Student: The target is an HMA domain-containing protein from Pseudomonadota: MPVFRVDDMTCGHCVSTITKALQATDKDAKVTVDLAQHLVMVEPTEASAQELNDAITEAGYTPVPLQAASVVAEPVQQRGCCGCR

The starting antibody Fv, numbered sequentially along each chain, is: VH: DVQLQESGPSLVKPSQTLSLTCSVTGDSITSDSWSWIRKFPGNRLEYMGFVDQEGKTNYNPSLKSRISITRDTSKNQYYLDLNSVTTEDTATYYCANSNFDYWGQGTLVTVSA VL: DIVLTQSPATLSVTPGNSVSLSCRASQSVALLYHWYQQKSHESPRLLIKYGNELASGIPSRFSGSGSGTDFTLSINSVETEDFGMYFCQQIVGKPLTFGGGTKLEIK

Modelled complex:
């Protein structure tokens, strides 16, 4: 189950935007969002973790995948640094 | 540079309500979620609960009937109320932000007759 | 509740030597856990976040590893300032929980 840290997700509108972007990528995916911890958890049906990551990025947020593998190889530039969109 | 500071009484009698304030500077309390944590004698840490960016709360089930976390966005403060305290509630109480990278200095509250 | 078990309870070390501290979760938390240092009369200090990411201002002699249920905090070449309590914390289950701590003390 892919898990993303999204530190620039700061309000309910951010949650809605991210959820919609993920469901547009994988319409039957189950999306669980923890606003307090800045976490987005996805149970995909068809999409890959990379496609889900790209969906969050295209929505204007900066996801960091939290997988056993290192995240050091792909530094992500900050976007939307001022909270909700 | 976010700073948090706990304030409130250091001594509370059994059966009373323990009330603490966390004053936040350097950020708006509506831009993050805010937690209360306590450390008992013997170095055991307990997560008590949080209030999120929209004012919604989540409480440790072990405290749910006794705990209330509220906030005042105009004062940039959030609060802990713990009802019906006993000597087992003696602990150092901390406030912290959602990423746990900012903590208050902690305030020791002793519950004693 | 997700139970975090830290071992050993106390670890004595001579400065300059390296140590590893263990944390075990009762169920998988993936990388959703942190490590803290707490010295006497101080607040907890975030050391490692999300399993392996060094918190701001933390020396590189600290590192974290492991995912799922078994986690390790490593300290290379322990310095005298490193003595104190170390706690792990999981952030996936509600309520959030801490381990019982490991005391790192001078040998």
């Amino acid at each position: 189950m892919p898990v993303f840290r999204v530190d620039d997700m700061t309000c309910g509108h951010c949650v809605s935007t991210i959820t919609k972007a993920l469901q547009a990528t994988d319409k039957d995916a189950k999306v669980t969002v923890d606003l307090a911890q800045h976490l987005v958890m996805v149970e995909p049906t068809e999409a890959s973790a990379q496609e889900l990551n790209d969906a969050i990025t295209e929505a204007g947020y900066t996801p960091v995948p939290l997988q056993a593998a290192s995240v050091v190889a792909e530094p992500v530039q900050q976007r939307g640094c001022c909270g909700c969109r | 540079d976010v700073q948090l500071q706990e304030s409130g009484p250091s001594l509370v009698k059994p059966s009373q309500t323990l009330s603490l304030t966390c004053s936040v500077t350097g950020d708006s309390i509506t831009s993050d979620s805010w937690s209360w944590i306590r450390k008992f004698p013997g170095n055991r840490l307990e997560y008590m609960g949080f209030v999120d960016q929209e004012g919604k709360t989540n409480y440790n089930p072990s405290l749910k009937s006794r705990i209330s976390i509220t906030r005042d966005t105009s004062k940039n403060q959030y609060y802990l109320d713990l009802n019906s305290v006993t000597t087992e509630d003696t602990a150092t109480y901390y406030c912290a932000n959602s990423n746990f990278d900012y903590w208050g200095q902690g305030t020791l509250v002793t519950v004693s007759a | 509740d997700i139970v975090l078990t830290q071992s050993p309870a106390t670890l004595s070390v001579t400065p300059g030597n390296s140590v590893s501290l263990s944390c075990r979760a009762s169920q998988s938390v993936a990388l959703l856990y942190h490590w803290y240092q707490q010295k006497s009369h101080e607040s907890p200090r975030l050391l490692i976040k999300y399993g392996n990411e060094l918190a701001s201002g933390i020396p590189s002699r600290f590192s974290g590893s492991g995912s799922g249920t078994d986690f390790t905090l490593s300290i290379n070449s322990v310095e005298t300032e490193d003595f104190g309590m170390y706690f792990c914390q999981q952030i996936v289950g509600k309520p959030l929980t801490f381990g019982g701590g490991t005391k790192l003390e001078i040998k």

Tutor: All structures and binding changes here come from computer predictions, not laboratory measurements.

Student: Is L to V at light position 31 likely to harm binding?

Tutor: No, it is predicted to help. Valine lies against target L66 and Q67, as leucine does. Elsewhere, heavy Q53 gains a hydrogen bond to target H38, and heavy E54 meets target C11, so the shorter side chain may let the antibody settle differently. This becomes the parent sequence, on which the next step builds.

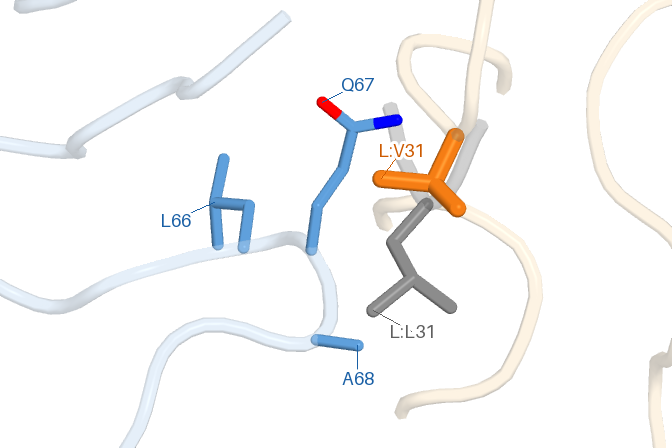
L to V at light position 31, with the old side chain gray, the new one orange, and target L66, Q67 and A68 blue. The close-ups each come from a single predicted structure, whose polar contacts are dashed; only those that persist from model to model count as bonds in the text.

Student: What would you anticipate from D to N at heavy position 52 with V to T at light position 31?

Tutor: A decline in predicted binding. In the parent sequence, heavy D52 grazes target L35 and A36, while light V31 rests on target L66 and Q67. The variant cannot be placed reliably on the target, so there are no new contacts to explain the result. Neither replacement is kept.

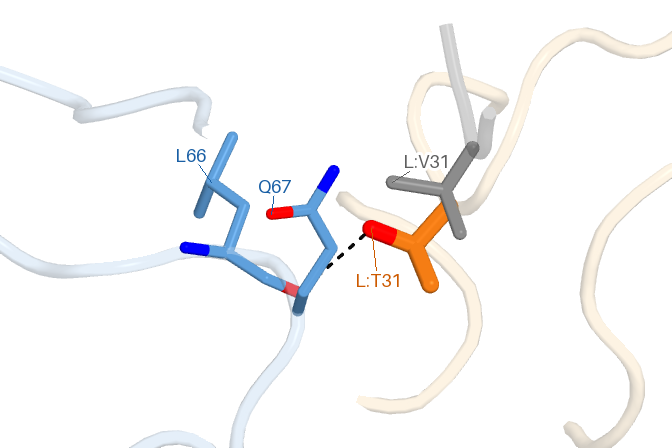
V to T at light position 31, with target L66 and Q67.

Student: Is the variant with S to A at heavy position 33 and K to Y at light position 94 predicted to bind more strongly?

Tutor: Yes, it appears to. Heavy 33 stays against target A36, a small nonpolar partner suited to alanine. Light 94 trades a salt bridge with target D34 for packing on that residue and hydrogen bonds to target D34 and Q37. Light I91 also gains packing and a backbone hydrogen bond with target Q37. Both replacements carry forward, though their contributions cannot be separated.

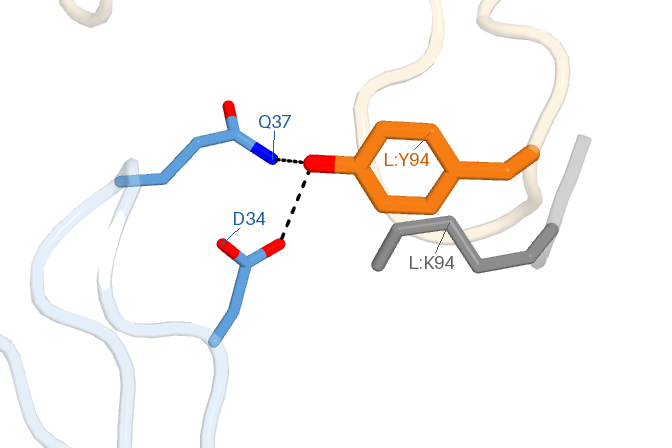
K to Y at light position 94, with target D34 and Q37.

Student: Are A to S at heavy position 33 and D to T at heavy position 52 expected to increase affinity?

Tutor: No; a decrease is expected. Serine still meets target A36, but threonine lacks aspartate's faint contact with target L35. Heavy Q53 loses its hold on L35 too, and heavy S98 swaps a hydrogen bond to target A36's backbone for packing. A looser grip on this helical stretch may be the cost. The parent sequence stays.

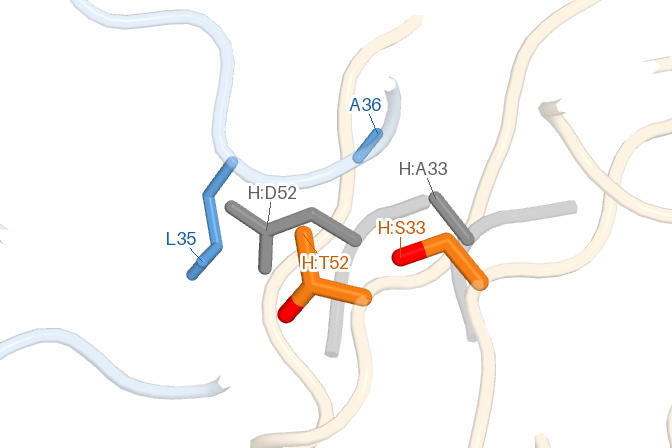
A to S at heavy position 33 and D to T at heavy position 52, with target L35 and A36.

Student: Is Q to L at heavy position 53, with V to L at light position 31, likely to be harmful?

Tutor: Yes, it is predicted to be, and both are dropped. Heavy Q53 lies against target L35 and hydrogen-bonds to its backbone. Leucine's side chain cannot make that bond and meets target T10 instead. Light L31 reaches beyond target L66 to Q67 and A68, but it undoes the first step, so either replacement could contribute.

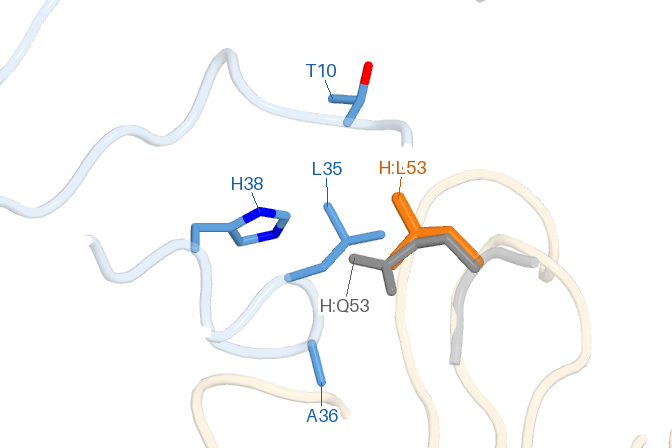
Q to L at heavy position 53, with target T10, L35, A36 and H38.

Student: What outcome would you expect from N to R at heavy position 99 and G to D at light position 93?

Tutor: A predicted improvement. Asparagine only brushes target Q37 and H38, whereas the longer, positive arginine forms a salt bridge with target D7. A close approach between the positive charges of light K49 and target R5 also disappears. Light 93 has no stable contact before or after, though it could act indirectly. Both enter the parent sequence.

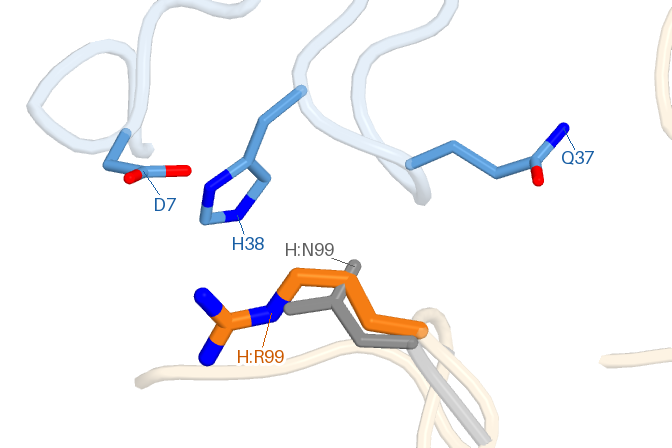
N to R at heavy position 99, with target D7, Q37 and H38.

Student: With A to I at light position 30 and V to F at light position 92, is stronger binding predicted?

Tutor: Yes, it appears stronger. Isoleucine reaches target Q67, where alanine has no lasting contact. Phenylalanine lies against target M1 and M41, while valine only skims M41; flexible methionines are good partners for an aromatic ring. Heavy E54 also meets target L35, and light L32 meets target L39. The pair plausibly fills out the interface, and both are kept.

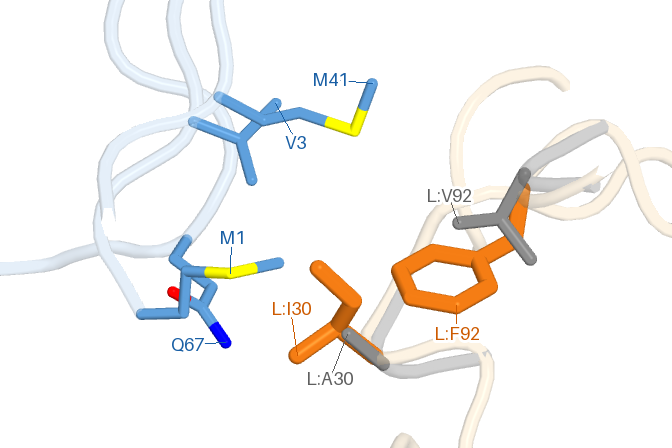
V to F at light position 92 and A to I at light position 30, with target M1, V3, M41 and Q67.

Student: Should Y to W at light position 50 and L to I at light position 96 raise affinity?

Tutor: No; it is expected to fall. Tryptophan keeps tyrosine's contacts with target R5 and L66 and adds L39, while light 96 still only grazes target Q37. A backbone hydrogen bond to that glutamine passes from light I91 to heavy S98. These contacts do not clearly explain the decline. The parent sequence stands.

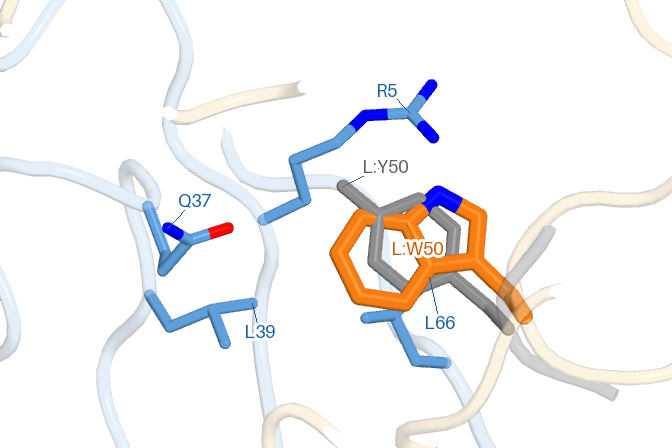
Y to W at light position 50, with target R5, Q37, L39 and L66.

Student: Is I to Q at light position 91 likely to hurt binding?

Tutor: Yes, the prediction is weaker binding. Glutamine still rests on target Q37, hydrogen-bonds to it through the side chain instead of the backbone, and also reaches target L39. Perhaps taking a polar group out of water costs more than those contacts repay. Isoleucine stays.

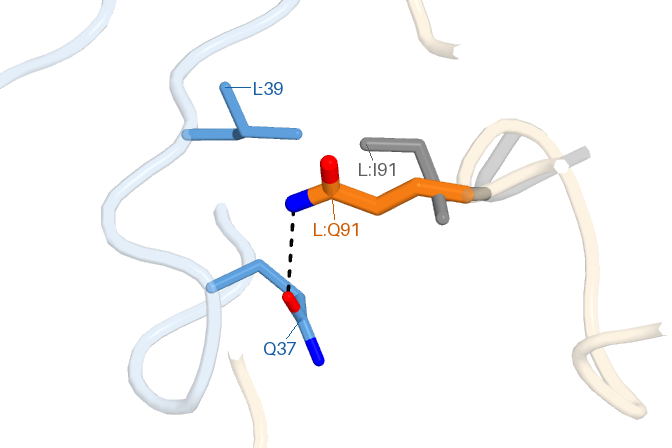
I to Q at light position 91, with target Q37 and L39.

Student: If you tried F to S at heavy position 100, what would you anticipate?

Tutor: Essentially no change in predicted binding. Phenylalanine hardly reaches target Q37, and serine has no settled contact. Light I91 loses its contacts with that glutamine, but heavy S98 gains a backbone hydrogen bond to it and light I30 meets target V3, which may compensate. The parent sequence is retained.

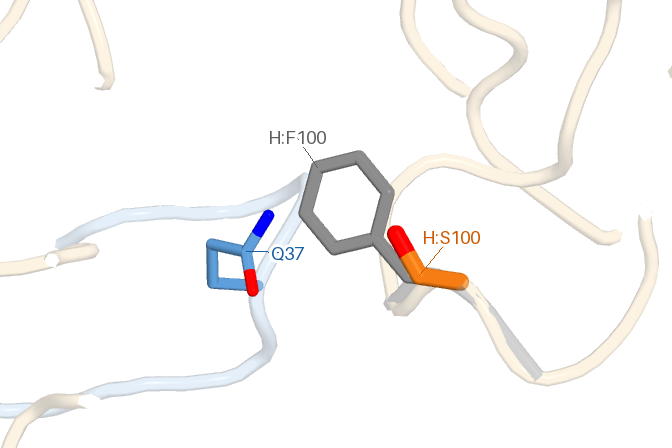
F to S at heavy position 100, with target Q37.

Student: Is the variant with I to A at light position 91 and Y to D at light position 94 predicted to bind more tightly?

Tutor: No, it is predicted to bind far more weakly. Alanine gives up isoleucine's packing and backbone hydrogen bond with target Q37. Aspartate loses tyrosine's hold on target D34, whose negative charge may repel it. The salt bridge from heavy R99 to target D7 goes too. Neither replacement can be blamed alone, and both are discarded.

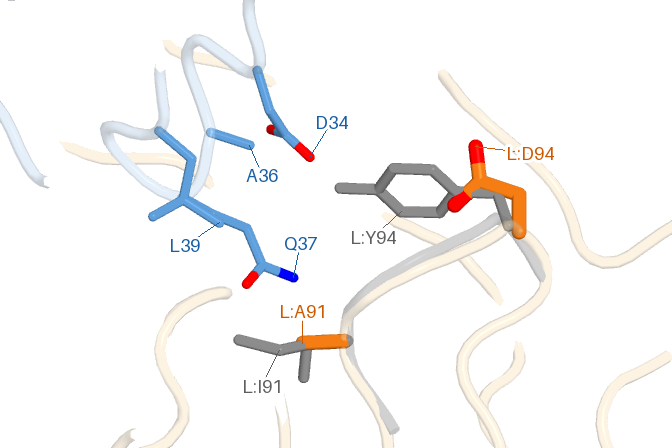
Y to D at light position 94 and I to A at light position 91, with target D34, A36, Q37 and L39.

Student: Is I to R at light position 91 expected to increase affinity?

Tutor: No; a decrease is expected. Arginine keeps the packing and backbone hydrogen bond with target Q37 and adds a side-chain bond, so the contacts alone do not explain it. As with glutamine, I infer that a polar side chain is costly here. The parent sequence keeps isoleucine.

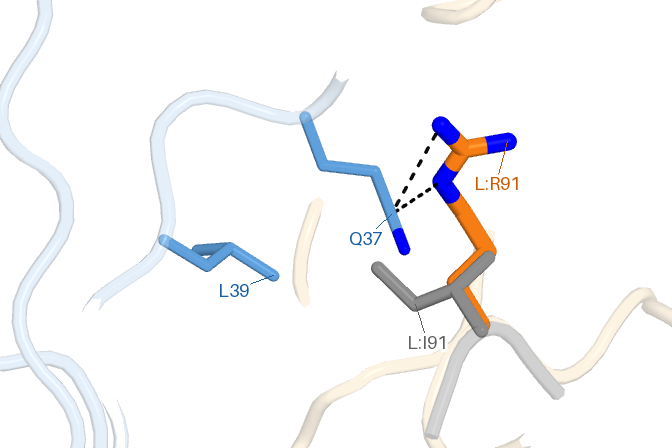
I to R at light position 91, with target Q37 and L39.

Student: Are E to D at heavy position 54 and Y to F at light position 33 likely to be harmful?

Tutor: No, they are predicted to be neutral. The shorter aspartate loses glutamate's packing against target C11 and L35 but keeps the hydrogen bond to target G12's backbone, suggesting that this packing matters little. Light 33 has no consistent target contact either way. Neither is adopted.

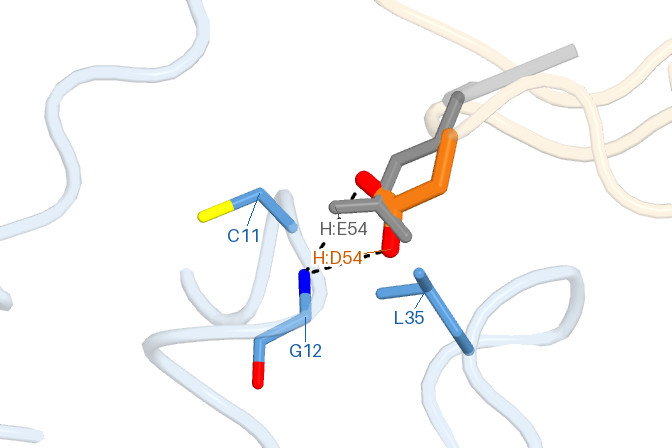
E to D at heavy position 54, with target C11, G12 and L35.

Student: What do you anticipate for R to N at heavy position 99 with L to F at light position 96?

Tutor: A predicted decline. Asparagine loses arginine's salt bridge with target D7 and its packing on target Q37 and H38. Phenylalanine presses against target Q37, which leucine only brushes, while light I91 loses its contacts there and heavy S98 gains hydrogen bonds with target A36 and Q37. Either replacement could be responsible, and the parent sequence remains.

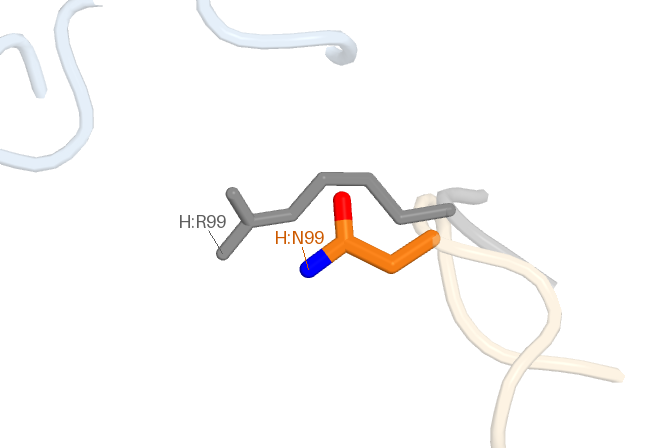
R to N at heavy position 99, with the old binder laid onto the new pose and no target residue near enough to draw.

Student: Is the variant with R to L at heavy position 99 predicted to bind more strongly?

Tutor: No, it appears comparable. Leucine keeps the packing on target Q37 but loses target H38 and the salt bridge with target D7. It also removes a positive charge near target R5, which may offset those losses. The salt bridge therefore seems dispensable, although arginine stays.

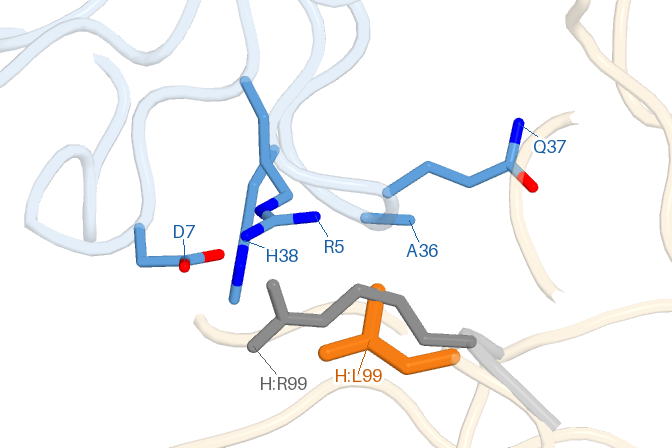
R to L at heavy position 99, with target R5, D7, A36, Q37 and H38.

Student: Which design comes out best overall?

Tutor: The parent sequence from step seven, carrying heavy A33 and R99 and light I30, V31, F92, D93 and Y94. It is predicted to bind far better than the start, with a confidently modelled interface: VH: DVQLQESGPSLVKPSQTLSLTCSVTGDSITSDAWSWIRKFPGNRLEYMGFVDQEGKTNYNPSLKSRISITRDTSKNQYYLDLNSVTTEDTATYYCANSRFDYWGQGTLVTVSA VL: DIVLTQSPATLSVTPGNSVSLSCRASQSVIVLYHWYQQKSHESPRLLIKYGNELASGIPSRFSGSGSGTDFTLSINSVETEDFGMYFCQQIFDYPLTFGGGTKLEIK

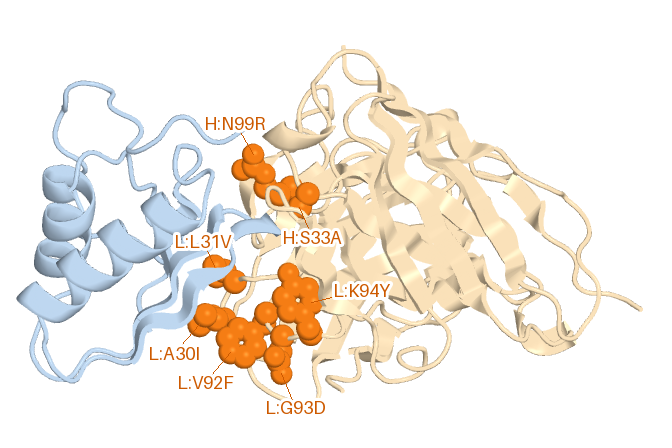
The whole final complex, with the target pale blue, the binder pale orange, and side chains that differ from the start as orange spheres.

Student: What does this target want from a binder?

Tutor: Around target D34 to H38, the predictions favor packing combined with hydrogen bonds: light Y94 on D34, heavy Q53 on L35 and its backbone, nonpolar heavy A33 and F50 on A36, and nonpolar light I91 on Q37. Heavy 99 can reach target Q37 with arginine or leucine, and either acidic residue at heavy 54 bonds to target G12's backbone.

Across the target's strands and nearby loops, they favor hydrophobic light I30, V31, L32 and F92, with light Y50 and negative light E53 beside target R5. Several of these residues arrive in pairs or are never varied, so their individual worth is uncertain.

They disfavor glutamine or arginine at light 91, leucine in place of valine at light 31, and especially alanine at light 91 combined with aspartate at light 94, the position facing target D34.